The target is a VOC family protein: MTRGDGTTEEAVPILRVADAAASARWYARLGFAVAWEHRFEPGLPAFVEVHRGRVRLFLSEHAGDARPDTLLYLRLNGIDAVAAEFGVPVGEEPWGRELALRDPDGNRIRVGEPVGPPPTPDP

The starting binder is a nanobody, numbered sequentially along its chain: QVQLVESGGGLVQAGGSLRLSCAASGRTSSIYYMGWFRRAPGKEREFVATIDAISGETFYTDSVKGRFTISRDHAKNTVSLQMNSLRPEDTAVYYCAALRDYLSPSLRGGGSYWGQGTRVTVSA

A model of the two together, with the target as the first chain:
Amino acid sequence: MTRGDGTTEEAVPILRVADAAASARWYARLGFAVAWEHRFEPGLPAFVEVHRGRVRLFLSEHAGDARPDTLLYLRLNGIDAVAAEFGVPVGEEPWGRELALRDPDGNRIRVGEPVGPPPTPDP
Amino acid sequence: QVQLVESGGGLVQAGGSLRLSCAASGRTSSIYYMGWFRRAPGKEREFVATIDAISGETFYTDSVKGRFTISRDHAKNTVSLQMNSLRPEDTAVYYCAALRDYLSPSLRGGGSYWGQGTRVTVSA
């Protein structure tokens, strides 16, 4: 038994940022696009959703939401293009290839590759 | 569902003080700010002051800065607005607001719970 309308369980990180518009431009270099922006009133802090496919992040200027220097691990296709965009190396680790970035607010973004399905056992 | 109950309105002479209070009950986990808006006769609702429900950071409209102070009592889940040096132009119905859950697409442009309002009249 599940909900109708294609409801999918997810976790959506909320990252503390000083300037959500500037952060959104930085995350665009990772292939994210702005889905929506909200402010309760002019001059109050902004809250922005960015997404890349089904991966969603919230970028919050609200002091009460998140602390700076959050660590986030993303699994994305095309990490060699990300490495070239940011001028960083791709590391070889026992669990796979990955790279490490810092966003403008010091949030640490590790980027690895999607995990394939488990191998089918031999008959 | 958040229920908000205001108190503390009344009649006061210019230069006087009033303290408004608002108690929140119900499902409060998605509230970012609690605060106050006001509607003066013949005018649109305007923002007065808010406080971040978690961090305690405060924001004020320019016309009340230095005169009004918003605060929160964590133990009672209440927010208060201390209004000093009141002026006749502060006359309005003051509404407690809980500015909630903008994580839902239906709340783009603001979704809020509102109290019934408490009247503040400042006589010359």
């Amino acid at each position: 038994m599940t909900r109708g309308d294609g409801t999918t369980e997810e976790a959506v990180p909320i990252l503390r940022v000083a300037d959500a518009a500037a952060s959104a431009r930085w995350y665009a270099r990772l292939g994210f696009a702005v889905a929506w922006e909200h402010r309760f009133e002019p001059g109050l802090p902004a809250f922005v959703e960015v997404h890349r496919g089904r991966v969603r992040l919230f970028l919050s200027e609200h002091a009460g939401d998140a602390r700076p220097d959050t660590l986030l691990y993303l699994r994305l296709n095309g990490i060699d293009a990300v490495a070239a965009e940011f001028g960083v190396p791709v590391g070889e680790e026992p669990w796979g290839r990955e790279l490490a970035l810092r966003d403008p607010d010091g949030n640490r973004i590790r980027v690895g590759e999607p995990v394939g399905p488990p191998p089918t056992p031999d008959p | 569902q958040v229920q908000l109950v205001e108190s503390g309105g009344g009649l006061v002479q210019a230069g006087g003080s009033l303290r408004l209070s608002c108690a929140a009950s119900g499902r409060t986990s998605s509230i970012y700010y609690m605060g106050w808006f006001r509607r003066a006769p013949g005018k649109e609702r305007e923002f007065v002051a808010t406080i971040d429900a978690i961090s305690g950071e405060t924001f004020y409209t320019d016309s009340v800065k230095g005169r009004f102070t918003i605060s929160r009592d964590h133990a009672k889940n209440t927010v208060s607005l201390q209004m000093n040096s009141l002026r006749p132009e502060d006359t309005a119905v003051y509404y407690c607001a809980a500015l909630r859950d903008y994580l839902s697409p239906s709340l783009r442009g603001g979704g809020s719970y509102w109290g019934q309002g408490t009247r503040v009249t400042v006589s010359a």

All structures and outcomes here are computed predictions, and none has been confirmed by experiment.

What does p.Asp101Phe do in the binder's CDR3? The variant ranks far better than the starting sequence. Asp101 has no stable contact with the target, whereas Phe101 lies against target Trp36, His38, Phe40 and Phe47. An aromatic ring probably suits this cluster of rings much better than a carboxylate does. Although binder Tyr102 loses its contact with target His38, the variant becomes the parent sequence.

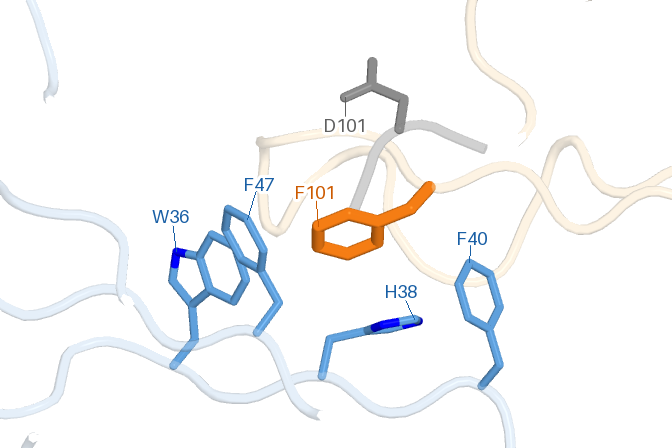
Close-up of p.Asp101Phe, with the old side chain gray, the new one orange, and target Trp36, His38, Phe40 and Phe47 blue. The close-ups each come from a single predicted structure, whose polar contacts are dashed; some don't hold up in repeat predictions, and the text doesn't count them.

How does p.Tyr33Ser + p.Pro105Gly fare, changing CDR1 and CDR3 together? Predicted affinity falls sharply. In the parent sequence, Tyr33 touches target Phe40, Pro45 and His62 and hydrogen-bonds to that histidine, while Pro105 has no consistent partner. The variant cannot be placed reliably on the target. Losing the tyrosine is a plausible cause, but glycine may also loosen CDR3, and the effects cannot be separated.

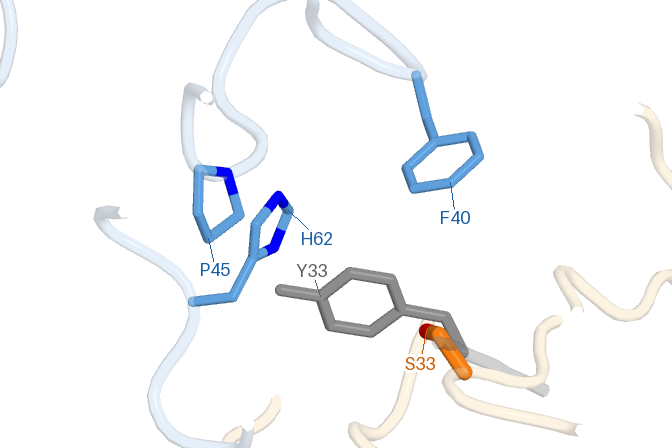
The p.Tyr33Ser substitution, overlaid on the parent pose, with target Phe40, Pro45 and His62.

What follows from p.Arg100Asp in CDR3? It is predicted to be strongly deleterious. Arg100 only grazes target Phe40, yet the variant has no dependable binding pose. So slight a contact does not explain the result; the charge reversal might disturb the loop's conformation.

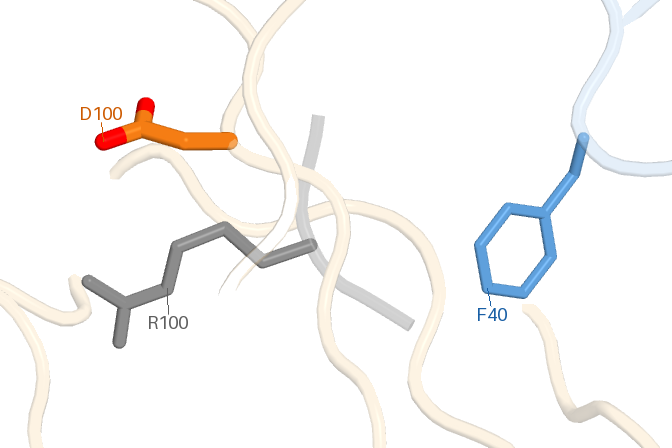
The p.Arg100Asp substitution beside target Phe40.

Where does p.Ser104Pro, also in CDR3, rank? It ranks better than the parent sequence. Ser104 makes no lasting contact, but Pro104 rests on target Trp36. Its binder neighbours gain contacts too, Leu103 with target Trp36 and Pro105 with target His38. Proline may both supply a nonpolar surface and hold the loop in a suitable shape. The substitution joins Phe101 in the parent sequence.

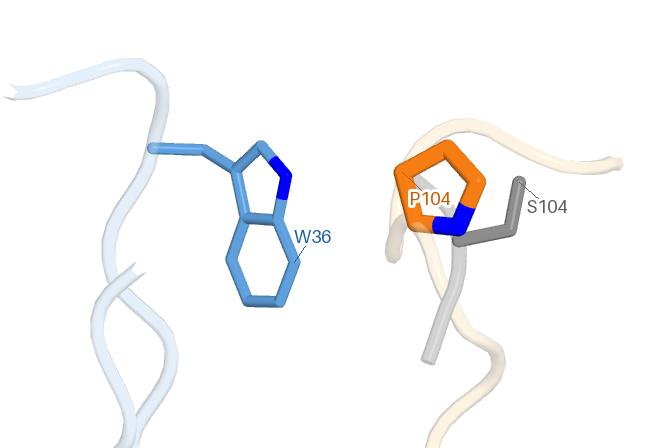
The p.Ser104Pro substitution beside target Trp36.

How does predicted affinity respond to p.Tyr33Asp in CDR1? It falls steeply. Where tyrosine meets target Phe40, Pro45 and His62, aspartate merely brushes His62. The pose shifts, and binder Tyr32 loses its contacts with target Phe40 and His62 and its hydrogen bond to Asp65. New framework contacts, from binder Phe37 and Phe47 to target Phe40 and from binder Thr61 to target Glu41, do not compensate. The Tyr33 ring appears to anchor the binder's orientation.

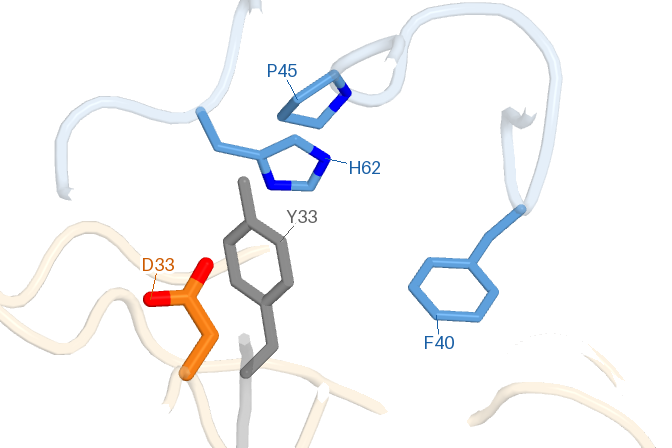
The p.Tyr33Asp substitution with target Phe40, Pro45 and His62.

What is the effect of p.Tyr32Lys, next door in CDR1? The variant ranks worse. Tyr32 lies against target Phe40, His62 and Asp65 and hydrogen-bonds to the aspartate. Lys32 still reaches Phe40 and His62 and forms a salt bridge with Asp65, but a flexible chain with a complementary charge seems an incomplete replacement for a ring and hydroxyl.

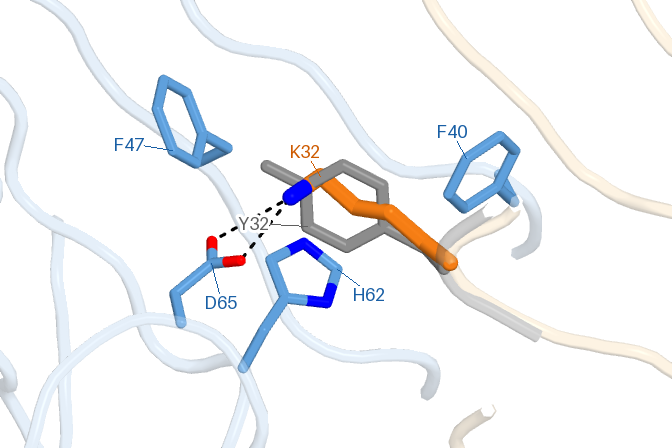
The p.Tyr32Lys substitution with target Phe40, Phe47, His62 and Asp65.

What about p.Tyr32Ser at the same position? This is predicted to be highly deleterious, and no trustworthy pose emerges. Serine retains a hydroxyl, but it is probably too short to reach target Asp65 while covering Phe40 and His62 as tyrosine does.

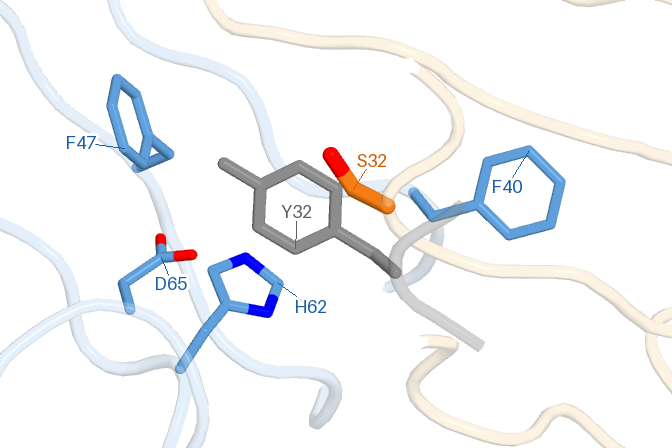
The p.Tyr32Ser substitution with target Phe40, Phe47, His62 and Asp65.

How does p.Glu57Phe in CDR2 compare with the parent sequence? Predicted affinity falls. Both glutamate and phenylalanine touch target Ala63, so the contacts leave the decline unexplained. The ring finds no additional partner, and this position may simply suit a polar side chain better.

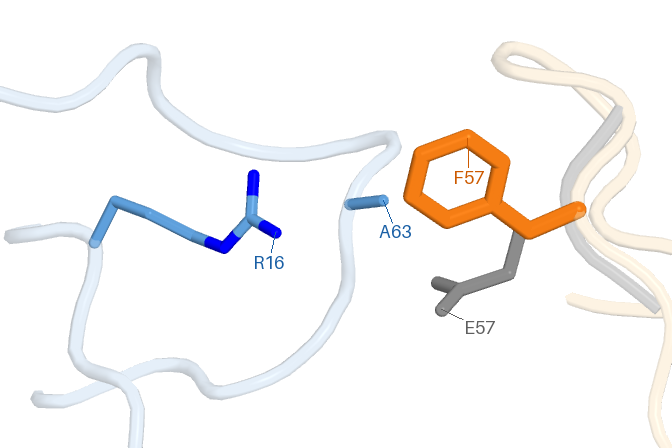
The p.Glu57Phe substitution with target Arg16 and Ala63.

What happens with p.Phe59Pro in CDR2? The variant ranks far worse. Phe59 covers Leu44 and Pro45 in a target loop, whereas the proline variant has no reliable placement. The substitution likely removes a useful hydrophobic contact, and proline may also distort the binder's backbone here.

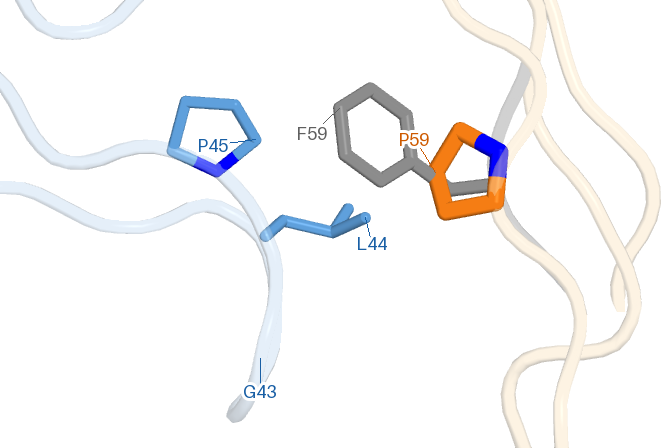
The p.Phe59Pro substitution, overlaid on the parent pose, with target Gly43, Leu44 and Pro45.

Which way does p.Tyr32Ala in CDR1 move predicted affinity? It falls a long way, and the binding pose becomes uncertain. A methyl group cannot reproduce tyrosine's hydrogen bond to target Asp65 and presumably offers too little surface to Phe40 and His62.

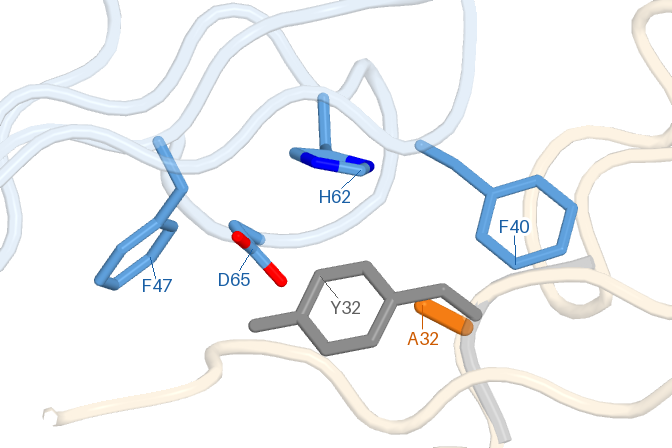
The p.Tyr32Ala substitution with target Phe40, Phe47, His62 and Asp65.

And how does p.Tyr32Asp rank? It ranks much worse than the parent sequence, with no convincing pose. Aspartate removes the ring and would put a negative charge near target Asp65. Repulsion may contribute, though the serine and alanine results suggest that losing the large side chain is damaging enough.

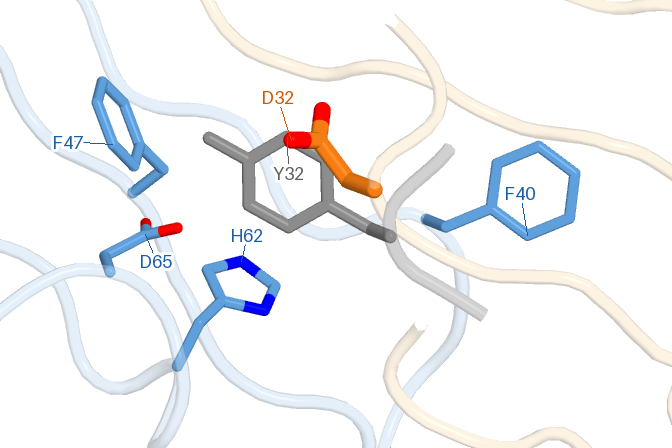
The p.Tyr32Asp substitution with target Phe40, Phe47, His62 and Asp65.

What does p.Leu99Trp bring to CDR3? The substitution is predicted to be severely deleterious. Leu99 sits against target Phe40, while the tryptophan variant cannot be positioned with confidence. The bulky indole may not fit where binder Tyr32, Tyr33 and Phe101 already surround the same target ring.

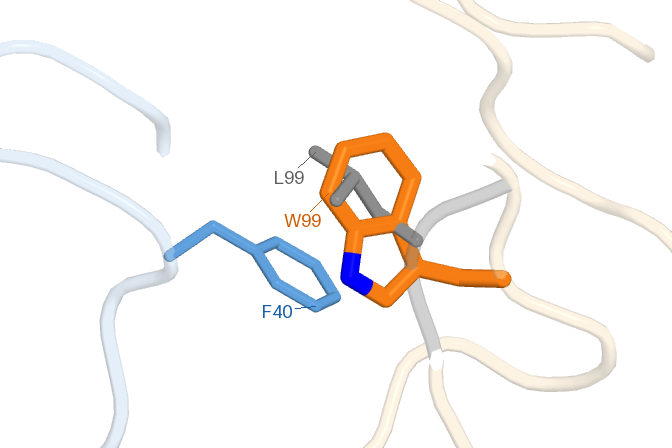
The p.Leu99Trp substitution, overlaid on the parent pose, with target Phe40.

What results from p.Asp52Ala + p.Leu99Ile, in CDR2 and CDR3? Predicted affinity falls greatly. In the parent sequence, Asp52 hydrogen-bonds to the backbone of target Gly64 and Leu99 touches target Phe40; the variant has no credible pose. Alanine cannot make that side-chain bond, and isoleucine's branching near the backbone may fit poorly. Either or both could be responsible.

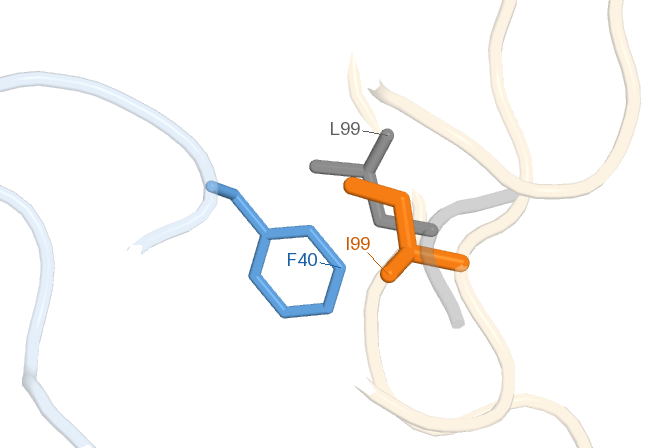
The p.Leu99Ile substitution, overlaid on the parent pose, with target Phe40.

How does p.Tyr32Arg + p.Pro105Tyr, in CDR1 and CDR3, perform? It ranks far worse. Arg32 keeps contact with target His62, forms a salt bridge with Asp65 and hydrogen-bonds to the Ala63 backbone, but lacks tyrosine's contact with Phe40. Pro105 lies against target Trp36 and His38, whereas Tyr105 meets target Glu10 and Arg56, with a hydrogen bond to Glu10. Binder Asp52, Glu57 and Phe101 also lose their contacts with target Gly64, Ala63 and Trp36, respectively. The new polar interactions apparently fail to offset these losses, though neither substitution can be blamed alone.

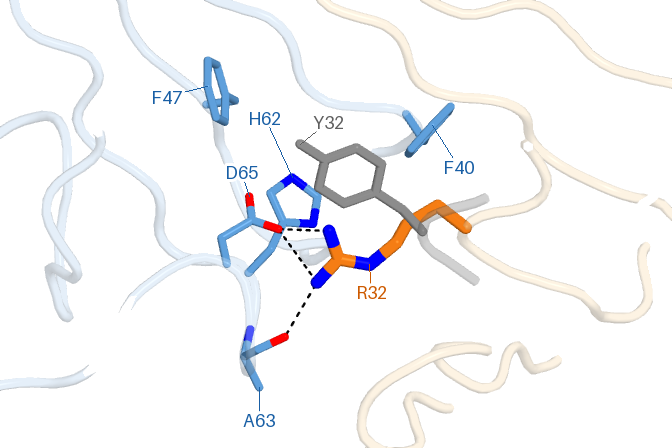
The p.Tyr32Arg substitution with target Phe40, Phe47, His62, Ala63 and Asp65.

What comes of p.Thr50Ala + p.Leu103Phe, in the binder's CDR2 and CDR3? Predicted affinity rises. Thr50 only skims target Leu44, and Ala50 has no persistent contact. In the parent sequence, Leu103 touches target Trp36 and Phe47; Phe103 keeps both and also reaches target Phe58, while binder Glu57 loses contact with target Ala63. Fuller coverage of the aromatic patch is a plausible explanation, but neither substitution is tested alone. Both are carried forward.

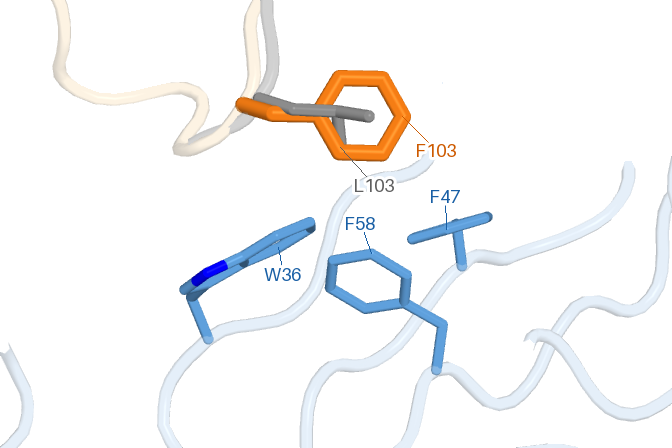
The p.Leu103Phe substitution with target Trp36, Phe47 and Phe58.

The best design overall is p.Thr50Ala + p.Asp101Phe + p.Leu103Phe + p.Ser104Pro, which ranks far better than the start and has a confidently predicted interface.

Its sequence is: QVQLVESGGGLVQAGGSLRLSCAASGRTSSIYYMGWFRRAPGKEREFVAAIDAISGETFYTDSVKGRFTISRDHAKNTVSLQMNSLRPEDTAVYYCAALRFYFPPSLRGGGSYWGQGTRVTVSA

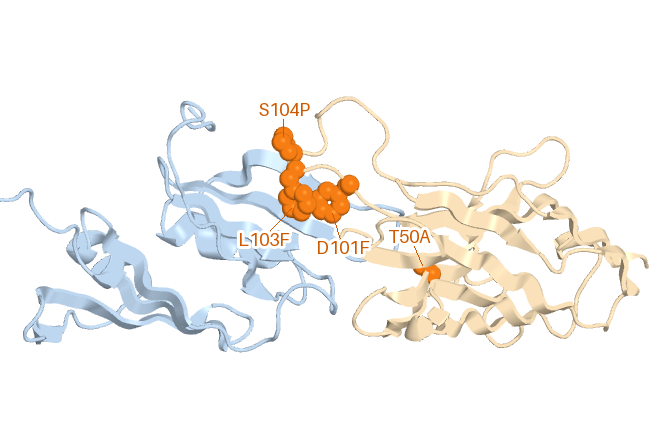
The whole final complex, with the target pale blue, the binder pale orange and the side chains that differ from the start as orange spheres.

Against this target, the predictions favor a binder whose CDR3 covers the strand residues Trp36, His38, Phe47 and Phe58 of the target with nonpolar rings. That means phenylalanine at binder position 101 and proline at 104, each supported by a single substitution. Phenylalanine at 103 and proline at 105 cover the same patch, but the evidence for them comes from paired substitutions.

Facing the target's loops, the predictions favor tyrosines at binder positions 32 and 33, which combine contact with target Phe40 and His62 with hydrogen bonds to Asp65 and His62, respectively. They also favor keeping binder Phe59 over target Leu44 and Pro45, a leucine at 99 against target Phe40, arginine at 100 and, less certainly, Asp52 for its bond to the target backbone.

The changes to avoid are small or charged replacements for either tyrosine, proline at 59, tryptophan at 99, aspartate at 100 and phenylalanine at 57. Added rings are predicted to help where they have room to lie against the target's aromatic strands, and a salt bridge to target Asp65 is not expected to make up for the loss of Tyr32.